A proline in a long loop near the N terminus marks this site, which extends across a neighbouring helix to a β-strand. The target is a TLP18.3, Psb32 and MOLO-1 founding protein of phosphatase from Actinoplanes, possibly a single domain of it, and the binder is a nanobody. All structures and binding effects described here are computed, and none is measured.

Target sequence: MTVGDVTPLEQPVDSPFSTRQLLRLDEALRVADRVTGLNFSIYLGPLEDPSRESAEKLHAQTRDPRRAVLIAVSPEQRKLEIITGSDARKRISDRDAKLAGLSMAASFGGGDLAGGLMIGIDQLASHAGRA

Starting nanobody: QVQLVESGGGLVQPGGSLRLSCAASGFISYDDLMSWVRQAPGEGFEWVSSIYRSIIFGDGDSAKGRFTTSRDDAKNTLYLQMSNLQPEDTGVYYCATFELTEDGPTIRSWGQGTQVTVSS

Predicted structure:
């Protein structure tokens, strides 16, 4: 295969987001990182059952898991997991994560995936507070 | 331009794991969307996984959450972690970078691929 022989792919990623939404999500993640000193990330895709364990494996693969906050979403499976590392959970309690998750799930159910994620990031960062 | 070289492929038994690497020569733009794509013999290309900064897009239809990508900016390297491999995962795996524009992603570079074979 060469560059000249490659048929352009219409969708180089199976994403429900427009470019503008991706940029807004990235901005929200970077602001959260800067304010809190934690590492926020999103996984969008299928999760193995049980979804909590699947999300924990994904979280373990992040660069610095102790400070990582992973929001793992599978819209097709209607699954949402929020995984906090050992240092992150000192700042974001399990109760705080559950409340943010309920808020995000409500938005996802209304068809607003990007908006729900931005709300969830802001709520989690607010609970964590300033670094 | 960025040149990409995939590695880490090979022969593995069903249920096994592999970690593919994609080493970039030169700087991978922080703004690039990076993807893993695979092609089985005689088939079209299938998207496997992508990453844009700290947003990870998991695997497509056939991998069902078994594959994920990550990046190590210090090493200028993209990874694909593959678990519980099955014969259907056999194929050539490519990494690719895309410039993210207002009109969508635009191909910037493809690697030459690394062969993954899952067989007893």
């Amino acid at each position: 295969m060469t560059v000249g022989d490659v048929t352009p792919l219409e969708q180089p990623v199976d994403s429900p987001f427009s470019t503008r939404q991706l940029l807004r999500l990235d901005e929200a993640l970077r602001v959260a990182d800067r304010v809190t000193g934690l590492n926020f990330s999103i996984y969008l895709g299928p999760l193995e059952d049980p979804s909590r364990e699947s999300a924990e494996k994904l979280h373990a693969q992040t660069r610095d898991p102790r400070r990582a906050v992973l929001i793992a979403v599978s819209p097709e499976q209607r699954k949402l997991e929020i995984i906090t590392g050992s240092d992150a959970r000192k700042r974001i309690s399990d109760r705080d994560a559950k409340l943010a998750g309920l808020s995000m799930a409500a938005s996802f159910g209304g068809g607003d995936l990007a908006g729900g994620l931005m709300i969830g990031i802001d709520q989690l960062a607010s609970h964590a507070g300033r670094a | 331009q960025v040149q990409l070289v995939e590695s880490g492929g090979g022969l593995v038994q069903p249920g096994g794991s592999l970690r593919l690497s994609c080493a970039a020569s030169g700087f991978i733009s922080y703004d690039d969307l990076m993807s893993w794509v695979r092609q089985a013999p005689g088939e079209g290309f299938e998207w496997v996984s992508s990453i844009y900064r700290s947003i990870i897009f998991g695997d497509g239809d056939s991998a069902k959450g078994r594959f994920t990508t990550s990046r190590d900016d210090a090493k200028n390297t993209l990874y694909l972690q593959m678990s519980n491999l099955q014969p259907e995962d056999t194929g050539v795996y490519y990494c690719a970078t895309f410039e993210l524009t207002e009109d969508g992603p635009t191909i910037r570079s493809w690697g030459q691929g690394t062969q993954v074979t899952v067989s007893s």

Numbering is sequential along each chain, not by an antibody scheme. Every substitution is in the binder, and each mutant is built on and compared with the baseline, the best design so far.

## Mutant 1: CDR1 and CDR3

L33M, F98Y and L100H replace side chains resting on target V13, P12 and the T19/L22 pair, respectively. This mutant is predicted to bind far more weakly than the baseline. It yields no reliable pose, so contacts cannot single out a cause.

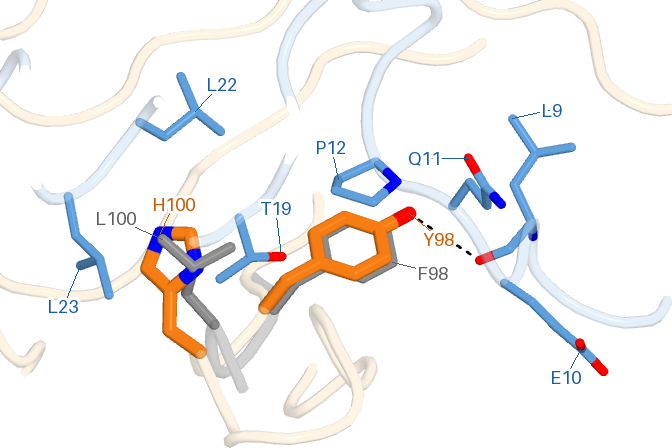
F98Y and L100H near target P12, T19 and L22, with old side chains gray, new ones orange and target residues blue. These views use one predicted model apiece and draw its polar contacts as dashes; the text follows the consensus of the predictions, so the two can differ.

## Mutant 2: CDR1 and CDR2

Y52G removes a ring lying against target D26, while Y30L and D59S change residues with little or no contact. With these in place, predicted binding stays about level, and the baseline stands. Binder G52 touches nothing, suggesting the ring contributes little.

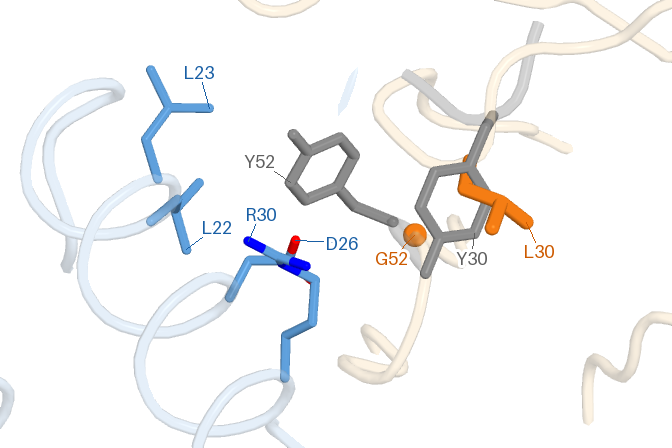
Y52G and Y30L near target L22, L23, D26 and R30.

## Mutant 3: early CDR2

S50N alters a contact with target V13, and R53L replaces an arginine salt-bridged to target D26. In silico, affinity declines sharply. No dependable pose emerges, and the lost charge pair is only a plausible cause.

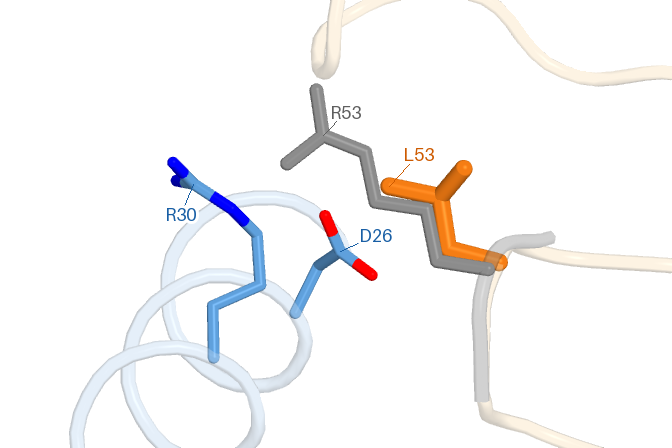
R53L beside target D26 and R30.

## Mutant 4: all three CDRs

I56V shortens a side chain against target Y43, and F57I replaces a ring among target V13, S15, F17, L22 and L44. F98Y sits at target P12, and D32Q changes a noncontacting residue. The mutant is expected to bind much more weakly. The complex is too uncertain to show why.

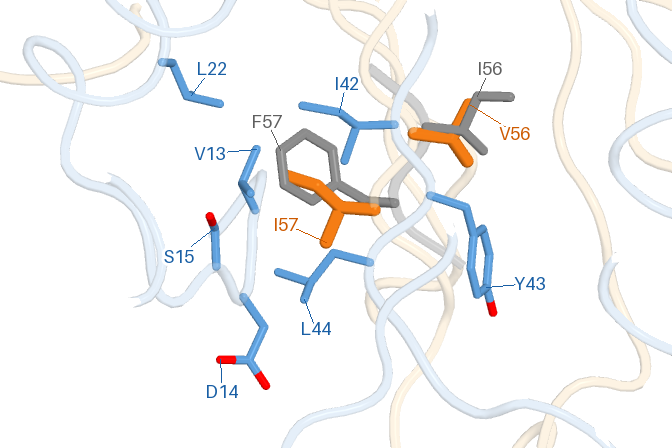
F57I and I56V near target V13, S15, L22, Y43 and L44.

## Mutant 5: aspartates in and out

L33D and L100D put charges where leucines meet target V13 and T19/L22. Y30K and D59Y change residues with little or no contact. With these in place, predicted binding falls. The pose shifts and binder Y59 reaches target P12, but both new aspartates largely disengage, probably because carboxylates suit these nonpolar surfaces poorly.

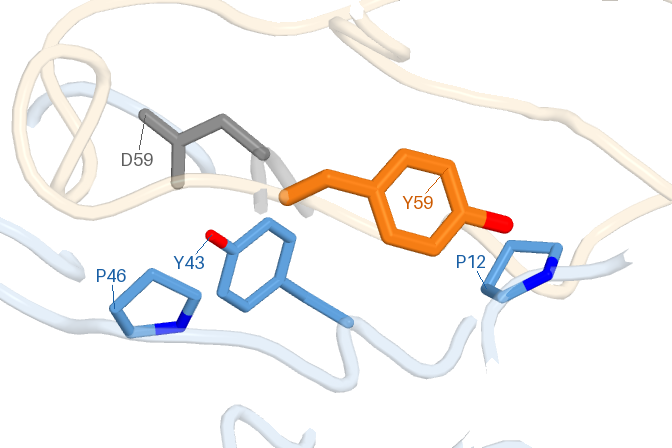
D59Y with target P12, Y43 and P46.

## Mutant 6: two rings and a threonine

Y52L and F57I replace the rings at target D26 and in the V13/L22 cluster. T101S alters a residue whose backbone bonds to target T19. In silico, affinity improves, and this becomes the baseline. Binder L52 and I57 both meet target L22, and binder D31 gains a salt bridge to target R30, although the T19 bond goes. Aliphatic side chains may fit better against this helix.

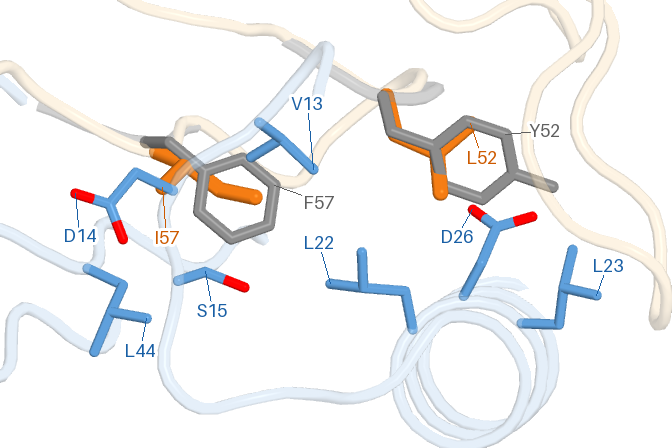
F57I and Y52L near target V13, S15, L22 and D26.

## Mutant 7: positions 56 and 57

I56F enlarges a residue that touches target Y43 and pairs its backbone with target I42 and L44. I57N puts an amide against target V13, S15 and L22. Binding is predicted to be far weaker. With no trustworthy pose, crowding at the strand and burial of a polar group remain guesses.

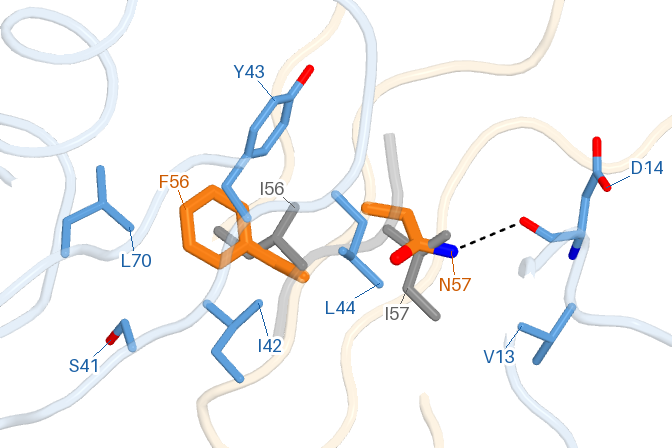
I56F and I57N near target V13, I42, Y43 and L44.

## Mutant 8: along the strand

S54K and G58T enlarge residues that hydrogen-bond to the target backbone, the former at F40 and I42, the latter at L44. With both in place, predicted binding rises, and both are kept. The backbone bonds survive, while binder K54 adds a salt bridge to target D33 and a hydrogen bond to target N39. Binder T58, a good strand former, lies against target Y43 and P46. Either or both could supply the gain.

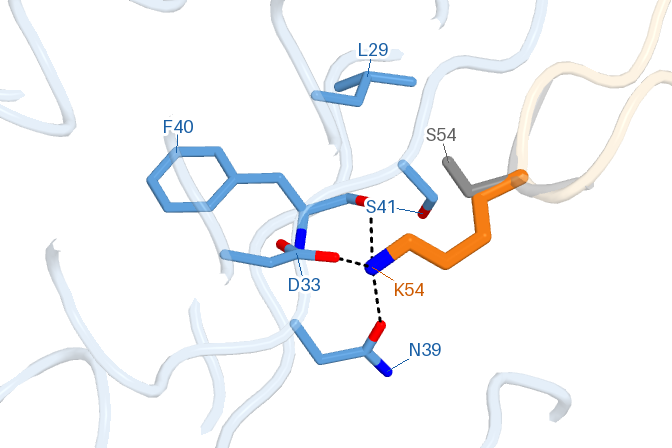
S54K with target L29, D33, N39, F40 and S41.

## Mutant 9: CDR2 and CDR3

L52M, F98L and L100W change contacts with target L22, L9/P12 and T19/L23, respectively. E102K reverses a charge that grazes target R20. In silico, affinity declines steeply. Binder M52 leaves target L22, binder L98 loses target L9, and binder W100 trades target L23 for L22. Disturbed packing and a lysine near an arginine may both contribute to the predicted loss.

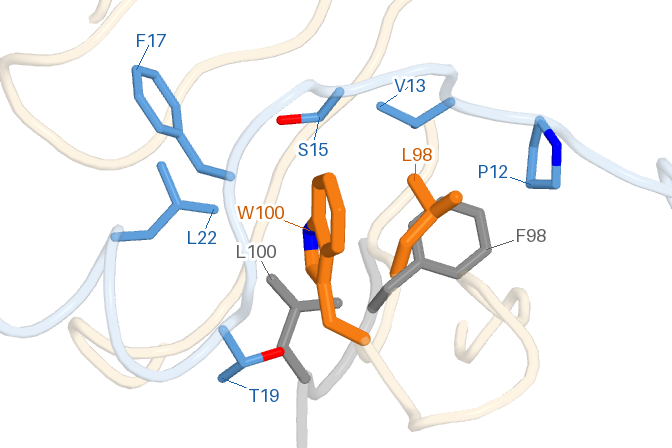
L100W and F98L near target P12, T19 and L22, with the old binder laid onto the new pose.

## Mutant 10: small changes in size

I56V trims the side chain at target Y43, while F98Y and P105A alter residues touching target P12. This mutant is predicted to bind more strongly, and it becomes the baseline. Those contacts persist, and the backbones of binder S101 and G104 now bond to target T19, perhaps because removing the proline lets CDR3 settle.

I56V, F57I and F98Y from mutant 4 are now all accepted. That casts suspicion on D32Q, although the backgrounds differ.

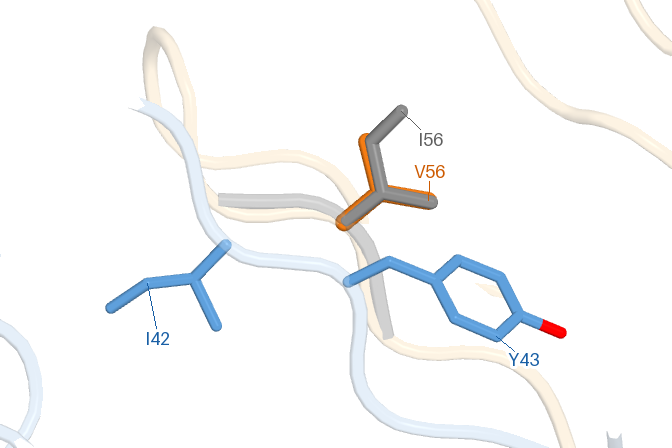
I56V beside target I42 and Y43.

## Mutant 11: CDR1 and CDR3

D31T replaces the partner of target R30. Y98M and A105Y change contacts with target P12, and L100Q alters the leucine on target T19, L22 and L23. With these in place, predicted binding falls. Binder Y105 reaches target L22, but binder Q100 keeps only target T19, and the salt bridges to target R30 and R20 vanish. Lost charge pairs and thinner nonpolar cover are likely causes.

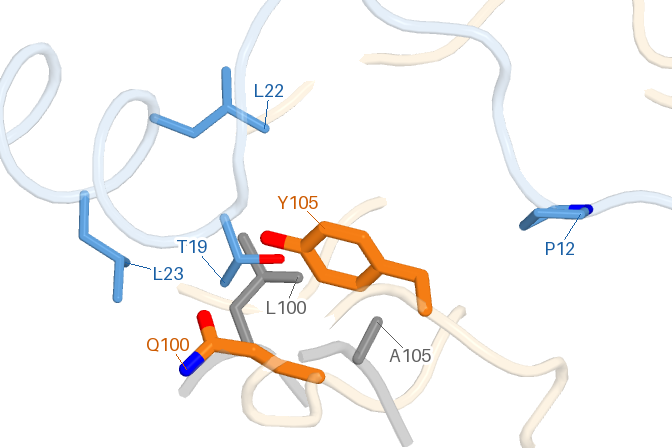
A105Y and L100Q near target P12, T19, L22 and L23.

## Mutant 12: across CDR2

S50V removes a hydrogen bond to the target P12 backbone, and L52V shortens the contact with target L22. R53K changes the partner of target D26, and T58G strips the side chain from target Y43 and P46. In silico, affinity declines sharply. Binder K53 forms no salt bridge, binder V52 only brushes target L22, and binder G58 keeps just its backbone bond. The losses probably add up.

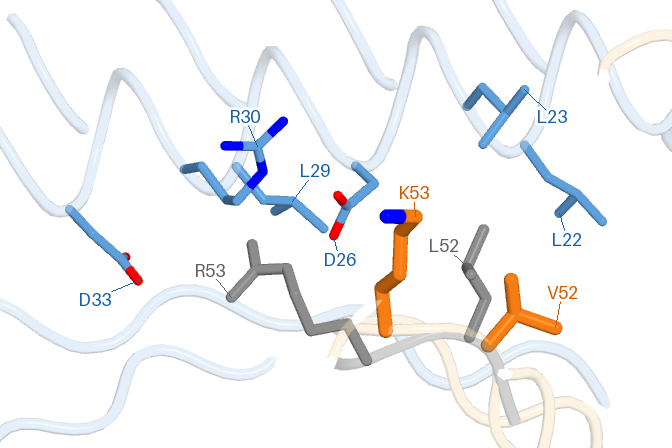
R53K and L52V near target L22, L23, D26 and R30.

## Mutant 13: swapping isomers

L100I changes the leucine on target T19, L22 and L23, and I107L a residue without steady contact. Binding is expected to be on par with the baseline, which stays. Binder I100 covers the same patch, which apparently accepts either isomer.

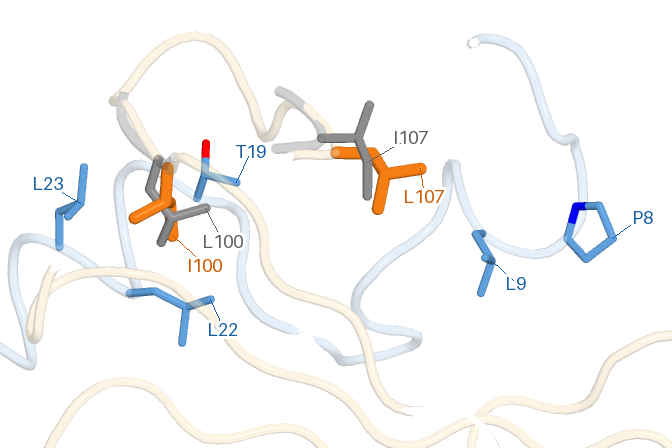
L100I and I107L near target P8, L9, T19, L22 and L23.

## Mutant 14: CDR1 and CDR2

D31I and S50T change the partners of target R30 and P12. V56A and T58Q alter the side chains flanking target Y43. With these in place, predicted binding falls. Strand pairing holds, and binder Q58 keeps the threonine's contacts. The likelier costs are the lost R30 salt bridge, the lost P12 hydrogen bond and an alanine too short to reach target Y43.

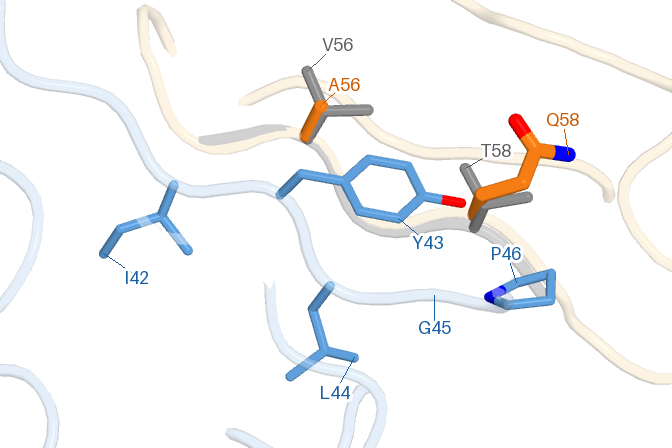
T58Q and V56A along target I42 to P46.

## Mutant 15: positions 53 and 58

R53A truncates the arginine paired with target D26, and T58L replaces the threonine on target Y43 and P46. In silico, affinity declines steeply. The salt bridge goes, binder D31 ends up near the like-charged target D26, and binder L58 loses target P46. Every replacement of binder R53 accompanies a large predicted loss, so it probably matters, though it is never changed alone.

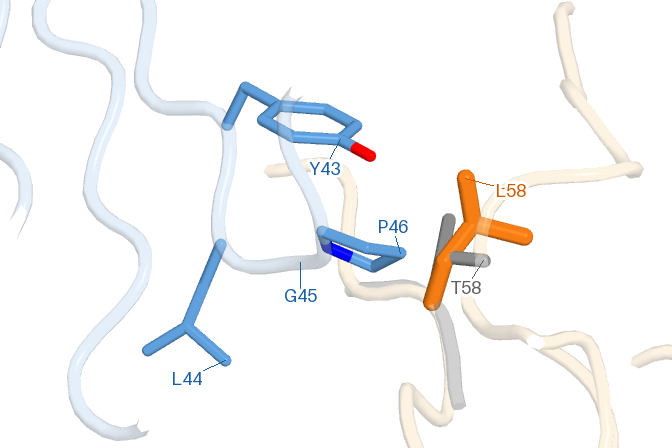
T58L beside target Y43 to P46.

## Mutant 16: within CDR3

S101Y and G104I enlarge residues whose backbones bond to target T19, and I107S changes a noncontacting one. The mutant is expected to bind about as well as the baseline, which stands. Both bonds disappear, and binder D103 takes over the salt bridge to target R20 from binder E102. This loop seems able to rearrange at little cost.

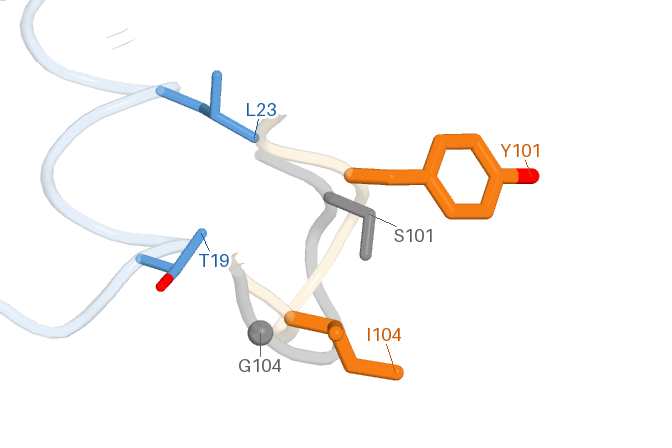
S101Y and G104I near target T19 and L23.

## Mutant 17: all three CDRs

Y30R changes a noncontacting residue, and D59Y one that skims target P46. L100I and S101K alter residues on the target helix around T19. With these in place, predicted binding rises, and all are kept. Binder Y59 lies against target P12, S15 and P16, while binder I100 and K101 preserve the earlier contacts and binder R30 makes none.

The tyrosine is the likeliest contributor, since aromatic rings stack well on prolines. Its presence in mutant 5 suggests it cannot offset losses elsewhere.

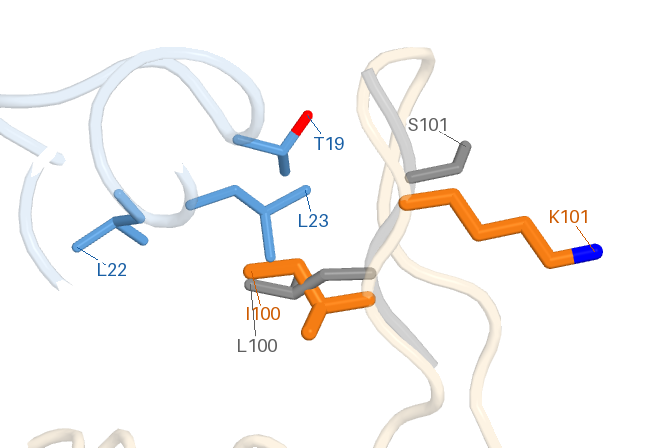
L100I and S101K near target T19, L22 and L23.

## What the target wants

Mutant 17 is the best design overall, with a confidently modelled interface and far stronger predicted binding than the start.

Final nanobody: QVQLVESGGGLVQPGGSLRLSCAASGFISRDDLMSWVRQAPGEGFEWVSSILRKIVITYGDSAKGRFTTSRDDAKNTLYLQMSNLQPEDTGVYYCATYEIKEDGATIRSWGQGTQVTVSS

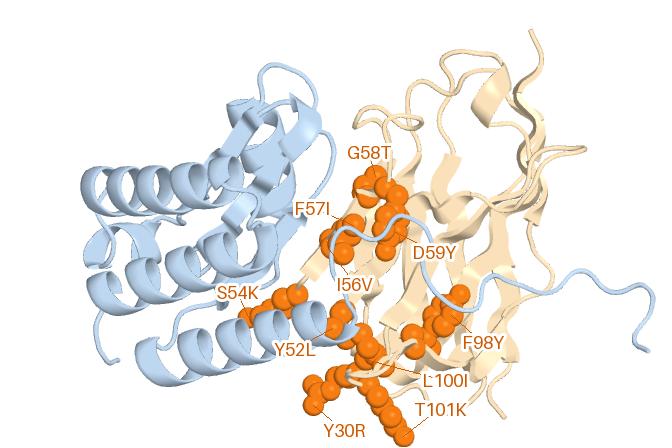
The final complex, with the target pale blue, the binder pale orange and side chains that differ from the start as orange spheres.

The predictions favor a CDR2 that pairs its backbone with target I42 and L44 through binder positions 54, 56 and 58. Valine at 56 and threonine at 58 suit target Y43. Aliphatic side chains at binder 52, 55 and 100 cover the helix around target L22, while isoleucine at 57 and tyrosines at 59 and 98 meet the proline-rich loop. Binder framework residues F45, W47 and W110 cover its N-terminal stretch.

They also favor complementary charges: binder R53 with target D26, binder K54 with target D33, binder D31 with target R30, and a CDR3 acid with target R20. Binder positions 30, 101 and 107 appear tolerant.

The changes to avoid are replacing binder R53 or D31, putting polar residues or tryptophan at 100, placing asparagine at 57, and using alanine or phenylalanine at 56. Each appears only alongside other substitutions, so these preferences are inferences.